# Tuning a minibinder against a PRC-barrel protein

The starting design is a 73-residue minibinder aimed at a PRC-barrel domain-containing protein from Alphaproteobacteria.

Target sequence: MDSIDSEGCDEDWDQDLADDLIGSSLLVGLTYVDPEGALLGRRQVFGIVETVDAEAGIVIRTGDGHAPFTVAPLLDAIEVGEPGLYQLADQDRVVENPDFTALFTVTRPRRN

Starting binder: PPRYLLRYQEAILEMLRPYNRYYNEDYEPYVYLLRKERDRNGNLKIYLEVVYYDKDGDPDYEYFTITIPPRRR

A model of the two together, with the target as the first chain:
């Protein structure tokens, strides 16, 4: 087997974007579905990005007294936020003009 | 192809938290990347294996997919 330890699985890492994220606002949307795609729930997190690390993830400080939220550093999901007001459906909170957004769908395994 | 132990597995586990089915508090889960692929609609699909060890050291496995939609144009 050829060695693969010289090339990690983060070959697509965008350090310029990672640098831009630090100090920016980020709105994360997580959609949870079953294997057939039926909606199980949603989770929304908004805050200021404190760190971006390919090993530890993206740490978001929400400012609402909760511990920081960590999301996987899947930078392909990061998009520039569209201007506007965003009502967080799972919170009594309105977010204005997030700098960035990230959307994920999480599919659980089939249960027998 | 080899599976990769993800260096950001705690971040992944936080994203998977609503599905938390850990048998109990016996042991630490491990998250492996199985593959990444982009489907015909441009969605990036990330296939994950989560390995849980019970108190006897026996593994149990769960498989998740994280999907990232294609970039807006």
């Amino acid at each position: 087997m050829d060695s693969i330890d010289s090339e990690g699985c983060d070959e697509d890492w965008d350090q310029d974007l990672a640098d831009d994220l630090i100090g920016s606002s980020l709105l994360v949307g997580l959609t949870y579905v079953d294997p057939e795609g039926a909606l199980l729930g949603r989770r929304q997190v908004f805050g200021i990005v404190e760190t971006v690390d390919a090993e530890a993830g993206i740490v978001i400080r929400t400012g609402d007294g909760h511990a920081p939220f960590t999301v996987a550093p899947l930078l392909d999901a990061i998009e520039v936020g569209e201007p506007g007001l965003y009502q967080l459906a799972d919170q009594d909170r309105v977010v204005e003009n997030p700098d960035f957004t990230a959307l994920f769908t999480v599919t659980r395994p089939r249960r027998n | 192809p080899p599976r990769y132990l993800l260096r950001y597995q705690e971040a992944i586990l936080e994203m998977l938290r609503p599905y938390n089915r850990y048998y109990n508090e016996d042991y630490e889960p491990y998250v492996y990347l199985l593959r990444k692929e982009r489907d015909r609609n441009g969605n990036l699909k990330i296939y994950l294996e989560v390995v849980y060890y019970d108190k006897d050291g026996d593994p149990d496995y769960e498989y998740f997919t994280i999907t990232i939609p294609p970039r807006r144009r």

All structures and binding changes here are computed predictions, not lab measurements.

The binder's third strand pairs with a target strand, its Thr65 and Thr67 making backbone hydrogen bonds to the target's Thr107 and Thr105. Its helix sets Met15 against the target's hydrophobic Leu30, Val71, Ala72 and Phe104. In the flanking loops, binder Tyr8 covers target Ala72, Pro73 and Leu74, while binder Tyr19 meets target Tyr32 and Leu40.

## T65Y

Binder Thr65 holds target Thr107 through its backbone. Set against the starting design, the tyrosine candidate is predicted to bind about the same. The ring adds contact with Thr107, but the unchanged backbone bond probably matters more.

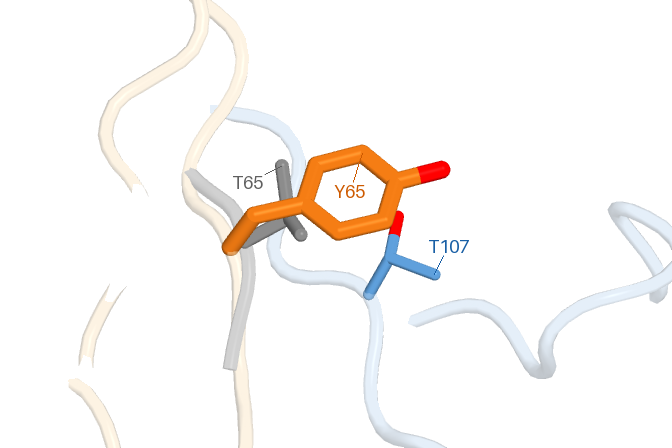
T65Y beside target Thr107, with the old side chain gray, the new one orange and the target blue. Here and below, any dashes link polar atoms that lie close in one sampled model; only those that persist from model to model count as bonds in the text.

## I66F

Next along the strand, Ile66 rests on target Phe104. For phenylalanine, the predicted result is parity with the current lead. The ring meets target Val106 instead, and binder Met15 loses target Leu30, suggesting packing is rearranged without improving.

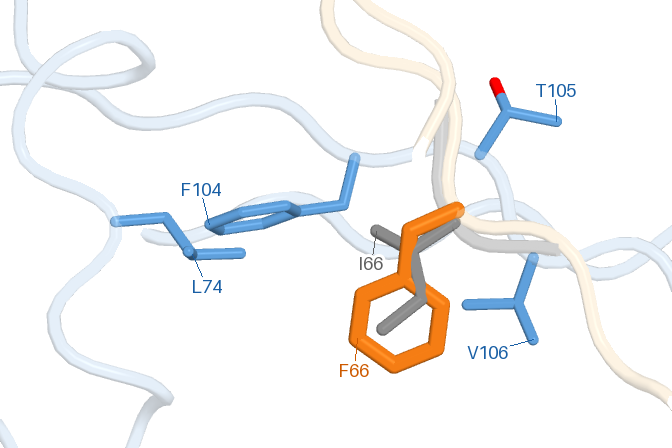
I66F with target Leu74, Phe104, Thr105 and Val106.

## Y8Q + R21F + T65I + I66L

Besides covering its patch, Tyr8 shares a backbone bond with target Glu55. Binder loop residue Arg21 has no lasting partner, while Thr65 and Ile66 meet target Thr107 and Phe104. This candidate's predicted affinity is similar to the lead's.

Gln8 bonds to target Ala54's backbone and leaves Ala72 and Leu74 as the binder shifts. Leu66 picks up target Leu74, which may compensate.

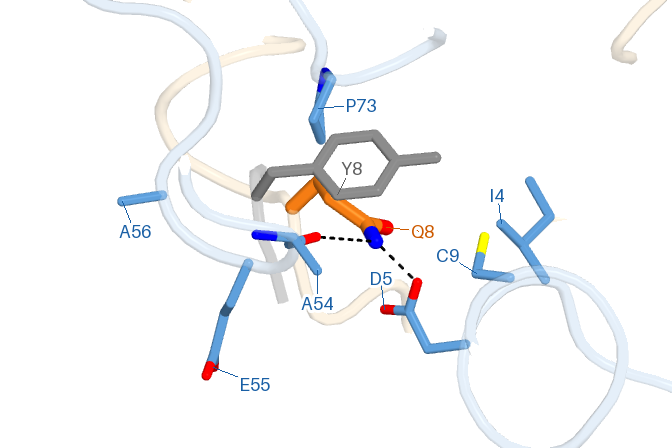
Y8Q with target residues including Ala54, Glu55 and Pro73.

## P18W

Pro18, just past the helix, leans on target Tyr32. Per the model, tryptophan probably leaves recognition intact. It keeps the same partner, and several neighboring contacts drop away, so the bulk seems to buy nothing.

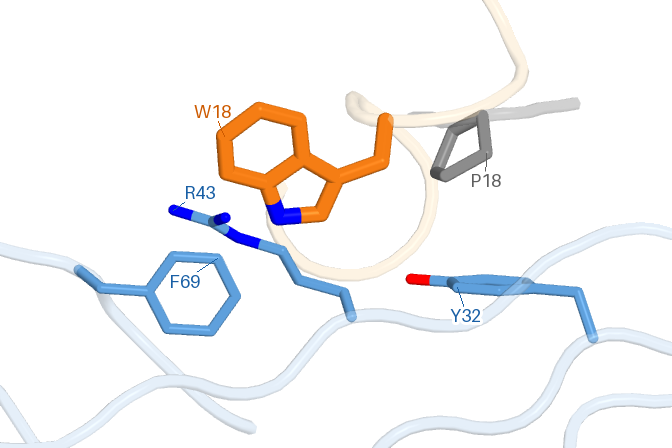
P18W with target Tyr32, Arg43 and Phe69.

## A11W

On the helix, Ala11 faces target Thr70, Val71 and Ala72. Tryptophan neither helps nor hurts modelled binding. It reaches target Pro73 and Glu55's backbone, while binder Tyr8 loses its hold on Glu55 and Ala72, plausibly an even trade. The starting design remains the lead.

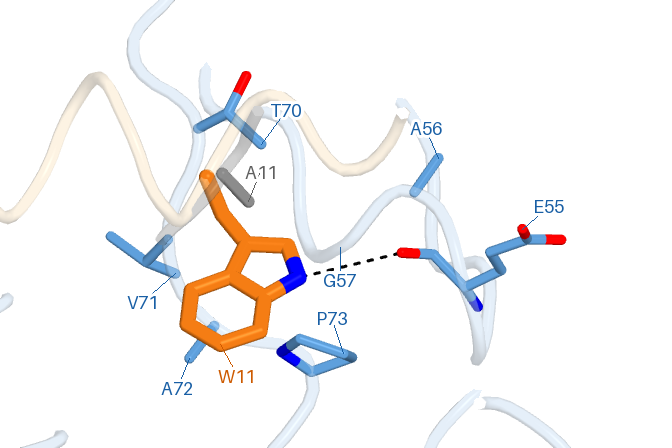
A11W with target Glu55 and the Thr70 to Pro73 stretch.

## F64Y

Phe64, on the third strand, lies against target Arg108 and Pro109. Compared with the current lead, the tyrosine candidate is predicted to bind tighter, and it takes over.

The ring keeps its partners and adds a hydrogen bond to target Arg111, while binder Tyr19 gains bonds to target Leu40 and Arg111. A hydroxyl may suit this polar end of the target.

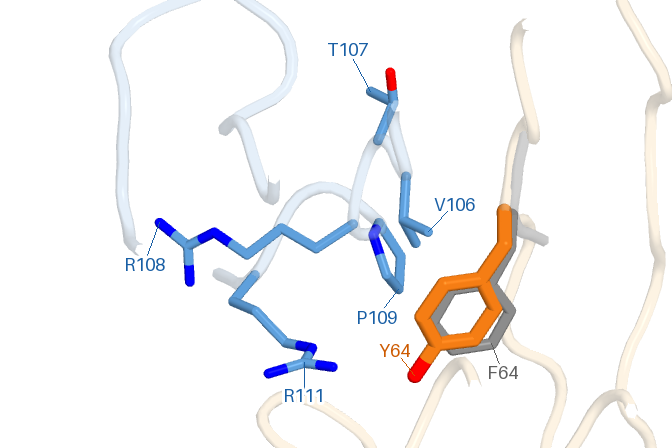
F64Y with target residues including Arg108, Pro109 and Arg111.

## L6W + R7H + M15L + I68M

In the opening loop, Leu6 has no steady partner and Arg7 forms a salt bridge with target Glu55. Met15 sits on the hydrophobic patch, and strand residue Ile68 touches target Leu74, Ala77 and Phe104. The predicted result is a loss relative to the current lead.

His7 lacks the salt bridge, and Leu15 no longer reaches target Ala72 or Phe104. Trp6 stays unengaged and Met68 keeps the old contacts, so the changes at 7 and 15 are the likelier culprits.

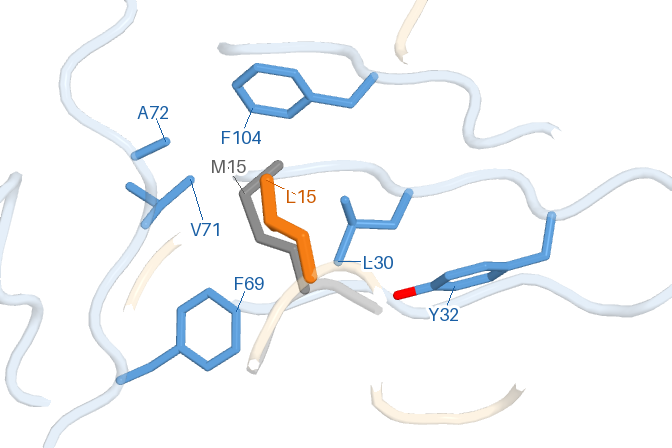
M15L with target residues including Leu30, Val71, Ala72 and Phe104.

## V50I

Val50 sits on the second strand, away from the target. With isoleucine, computed affinity is similar. The extra methyl group also finds no target partner, which probably explains the indifference.

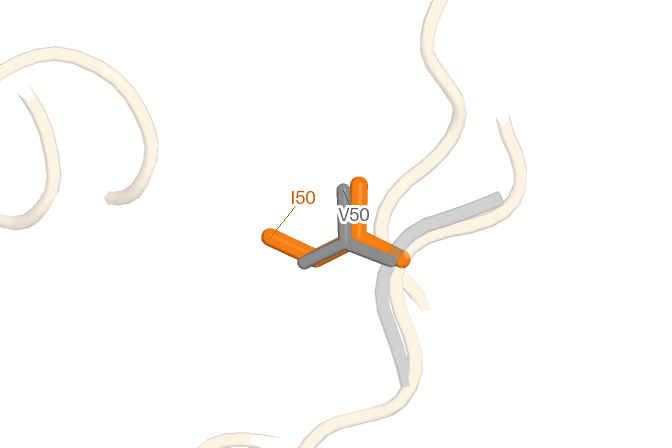
V50I, with no target residue near enough to show.

## Y63S

On the third strand, Tyr63 only grazes target Thr107, Arg108 and Pro109. The model suggests serine leaves recognition intact. It is just as peripheral, and binder Tyr64 loses its bond to target Arg111, hinting that this bond alone does not explain the F64Y gain.

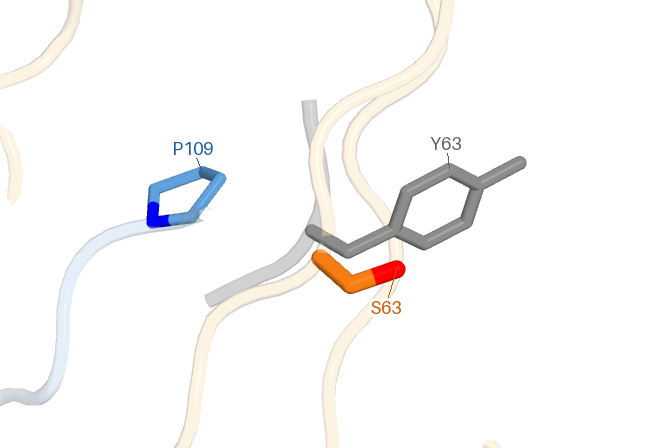
Y63S beside target Pro109.

## P29V

Pro29 lies on the first strand, off the interface. Valine helps predicted binding and joins F64Y in the current lead.

Val29 does not touch the target either, and the mixed contact changes elsewhere do not explain the gain. Valine favors strands and restores the backbone NH that proline lacks, so it may steady the fold.

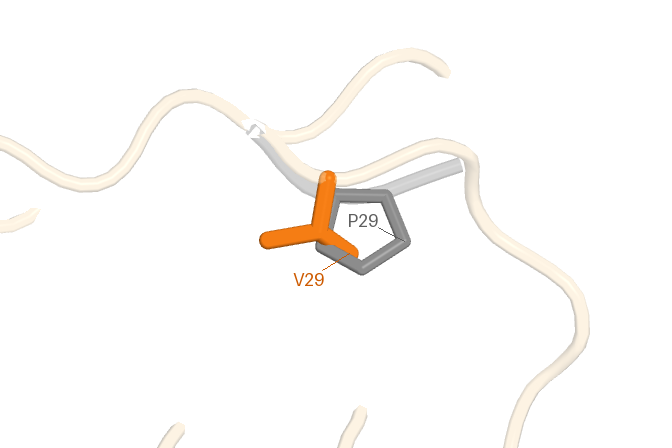
P29V, with no target residue within drawing range.

## Y8K

Tyr8 now touches target Cys9, Ala72, Pro73 and Leu74. Against the current lead, the lysine candidate is expected to bind more weakly. Lys8 abandons that surface for target Glu55. A flexible, charged chain is probably a poor substitute for a ring on this nonpolar patch.

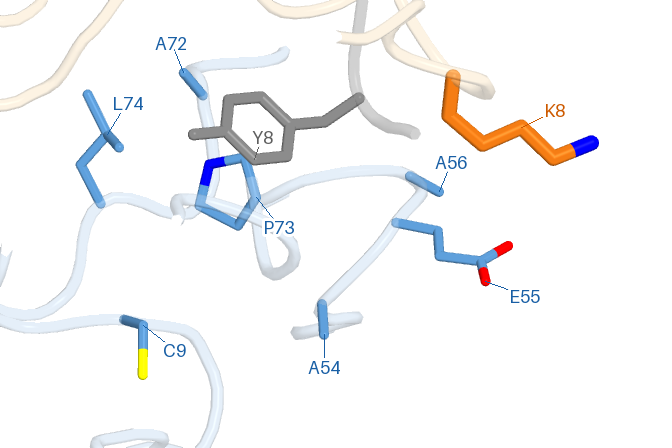
Y8K with target residues including Glu55, Ala72, Pro73 and Leu74.

## L6Y + Y8I + P69R + P70M

Leu6 is free of the target and Tyr8 covers its patch. In the binder's tail, Pro69 meets target Leu103 and Pro70 skims target Glu79. The computed result is a loss in binding.

Ile8 keeps target Pro73 but misses Ala72 and Leu74, Arg69 hardly reaches target Leu103, and neither Tyr6 nor Met70 engages. Poorer packing at either end could be responsible.

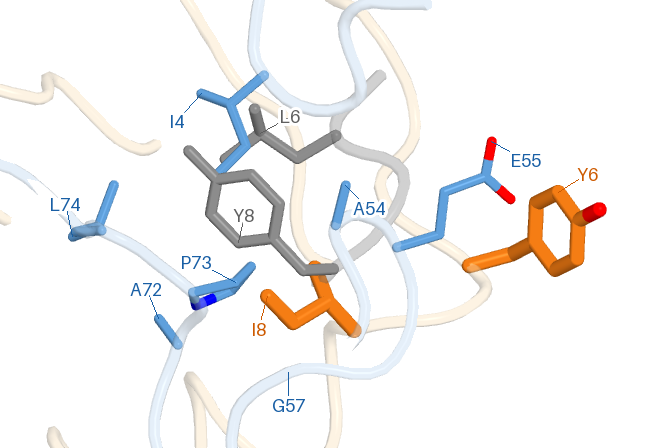
Y8I and L6Y with target residues including Ile4, Glu55 and Pro73.

## Y8F + N20Y + I46V + R71F

Along with Tyr8, this candidate changes loop residue Asn20, which brushes target Arg111, and second-strand Ile46, which touches target Leu74. It also replaces tail residue Arg71, which bonds to the target backbone at Leu75, Asp76 and Ile78. Predicted affinity is lower.

Phe8 still covers the patch and Tyr20 stays marginal. Val46, however, falls short of the target and Phe71 cannot make arginine's hydrogen bonds, both plausible costs.

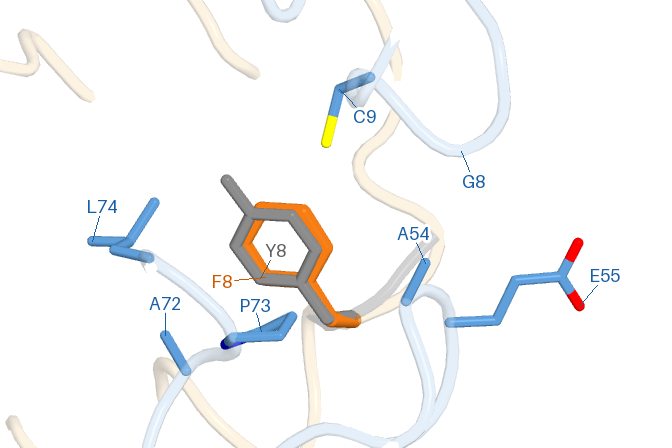
Y8F with target residues including Glu55, Ala72, Pro73 and Leu74.

## P2R + L6F + Y8F + R21Y

Among these loop residues, Pro2 and Leu6 lack stable partners, Tyr8 covers its patch, and Arg21 sits near the like-charged target Arg111. Per the model, the combination probably impairs recognition.

Arg2 and Phe6 stay unengaged, and Tyr21 gains a hydrogen bond to target Arg108. But Phe8 loses target Cys9 and Leu74, and binder Tyr19 its bond to Arg111. These losses may outweigh the gain, though no single mutation can be blamed.

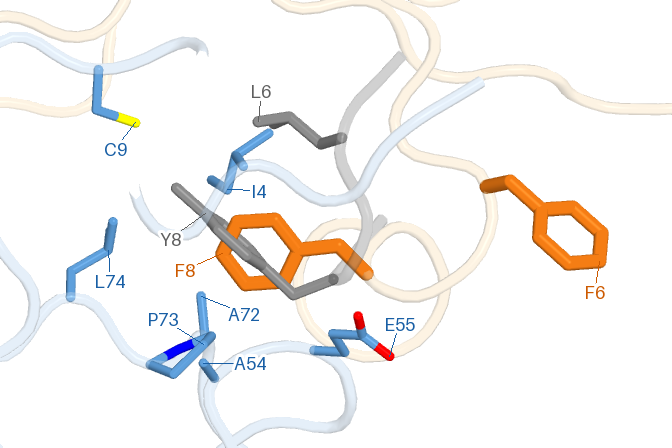
Y8F and L6F with target residues including Cys9, Ala72, Pro73 and Leu74.

## E10K + E14D + E62Q + Y64S

On the helix, Glu10 has no regular partner and Glu14 contacts target Arg43 and Phe69. On the third strand, Glu62 forms a salt bridge with target Arg111, and Tyr64 lies against target Arg108 and Pro109. Together the mutations help predicted binding, and all are carried forward.

Ser64 bonds to target Thr107's backbone, and both it and binder Leu16 touch target Pro109. Lys10 stays clear, while Asp14 and Gln62 make only glancing contact. The smaller serine may let the target's tail settle closer, but its contribution is not isolated.

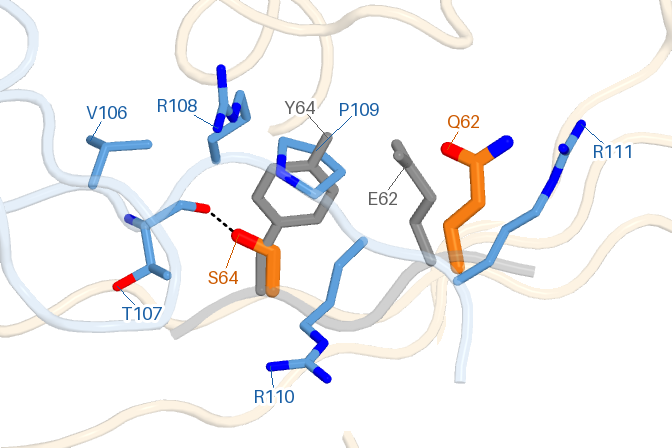
Y64S and E62Q with target Val106 through Arg111.

## N20Q

In the new lead, Asn20 nestles against target Pro109. By comparison, the glutamine candidate is predicted to bind more weakly. Gln20 scarcely meets that proline, and binder Tyr19 loses its bond to target Leu40, suggesting the longer chain fits this loop poorly.

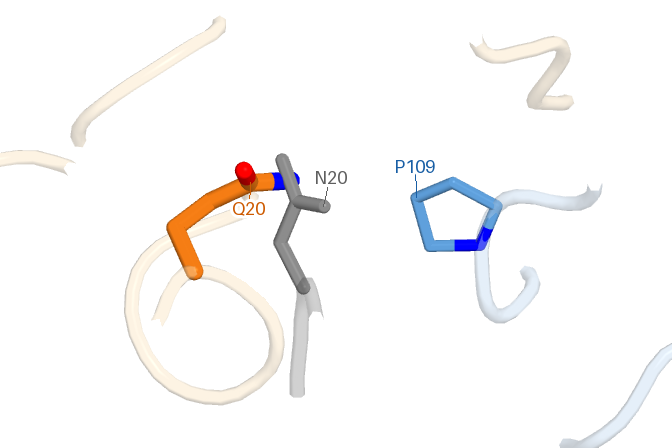
N20Q beside target Pro109.

## T67H

Thr67 pairs backbone to backbone with target Thr105. For histidine, the modelled result is a loss in binding. The pairing survives and the ring adds contact with Thr105, so the contacts offer no clear explanation. Threonine's preference for strands may matter here.

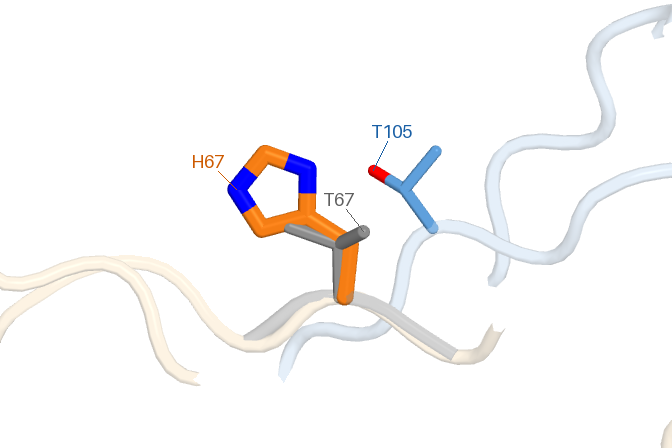
T67H beside target Thr105.

## Y8N + M15I + N20L + L33I

Tyr8 and Met15 cover the target surface around Ala72, Asn20 meets target Pro109, and first-strand Leu33 is now off the interface. This candidate's predicted affinity is far lower than the current lead's.

Asn8 makes only a backbone bond to target Glu55, and Ile15 trades target Ala72 and Phe104 for Leu30 and Val106. Leu20 loosens from the proline, while Ile33 stays clear. Weakening several anchors at once probably explains the large drop.

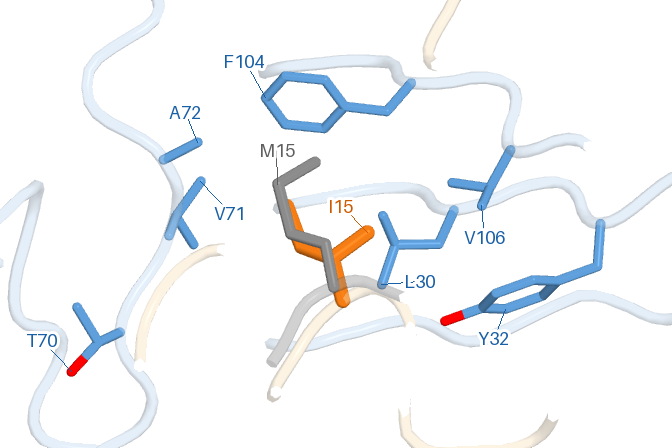
M15I with target residues including Leu30, Ala72, Phe104 and Val106.

## The resulting design

The best design overall carries E10K + E14D + P29V + E62Q + F64S relative to the start. It is predicted to bind far better, with a confidently modelled interface.

Final binder: PPRYLLRYQKAILDMLRPYNRYYNEDYEVYVYLLRKERDRNGNLKIYLEVVYYDKDGDPDYQYSTITIPPRRR

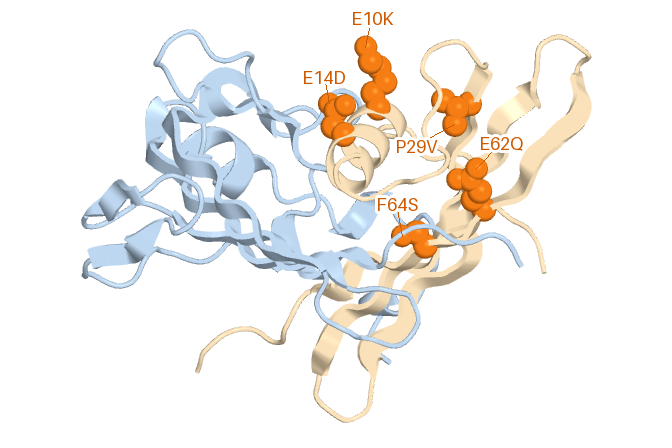
The final complex, with the target pale blue, the binder pale orange and side chains that differ from the start as orange spheres.

## What this target wants

The predictions favor a binder strand paired with target Thr105, Thr107 and Arg110 through positions 67, 65 and 63. Side chains at 63, 65 and 66 tolerate some change, while 67 prefers threonine to histidine. Both improvements involving position 64 place a hydroxyl there. Nearby, Asn20 suits target Pro109 better than glutamine does, and away from the interface, valine beats proline at 29.

They also favor hydrophobic cover over target Ala72, Leu74 and Phe104, supplied by Tyr8, the long, unbranched Met15, and isoleucines at 46, 66 and 68. Around that core, Tyr19 meets target Tyr32 and Leu40, Arg71 bonds to the target backbone, and Arg72 pairs with target Glu82.

Avoid lysine at 8, and be wary of branched residues at 15, a shorter side chain at 46 or losing Arg71, though those warnings come only from combined mutations. Bulk alone is not enough: larger aromatic side chains at 11, 18, 65 and 66 bring no predicted gain.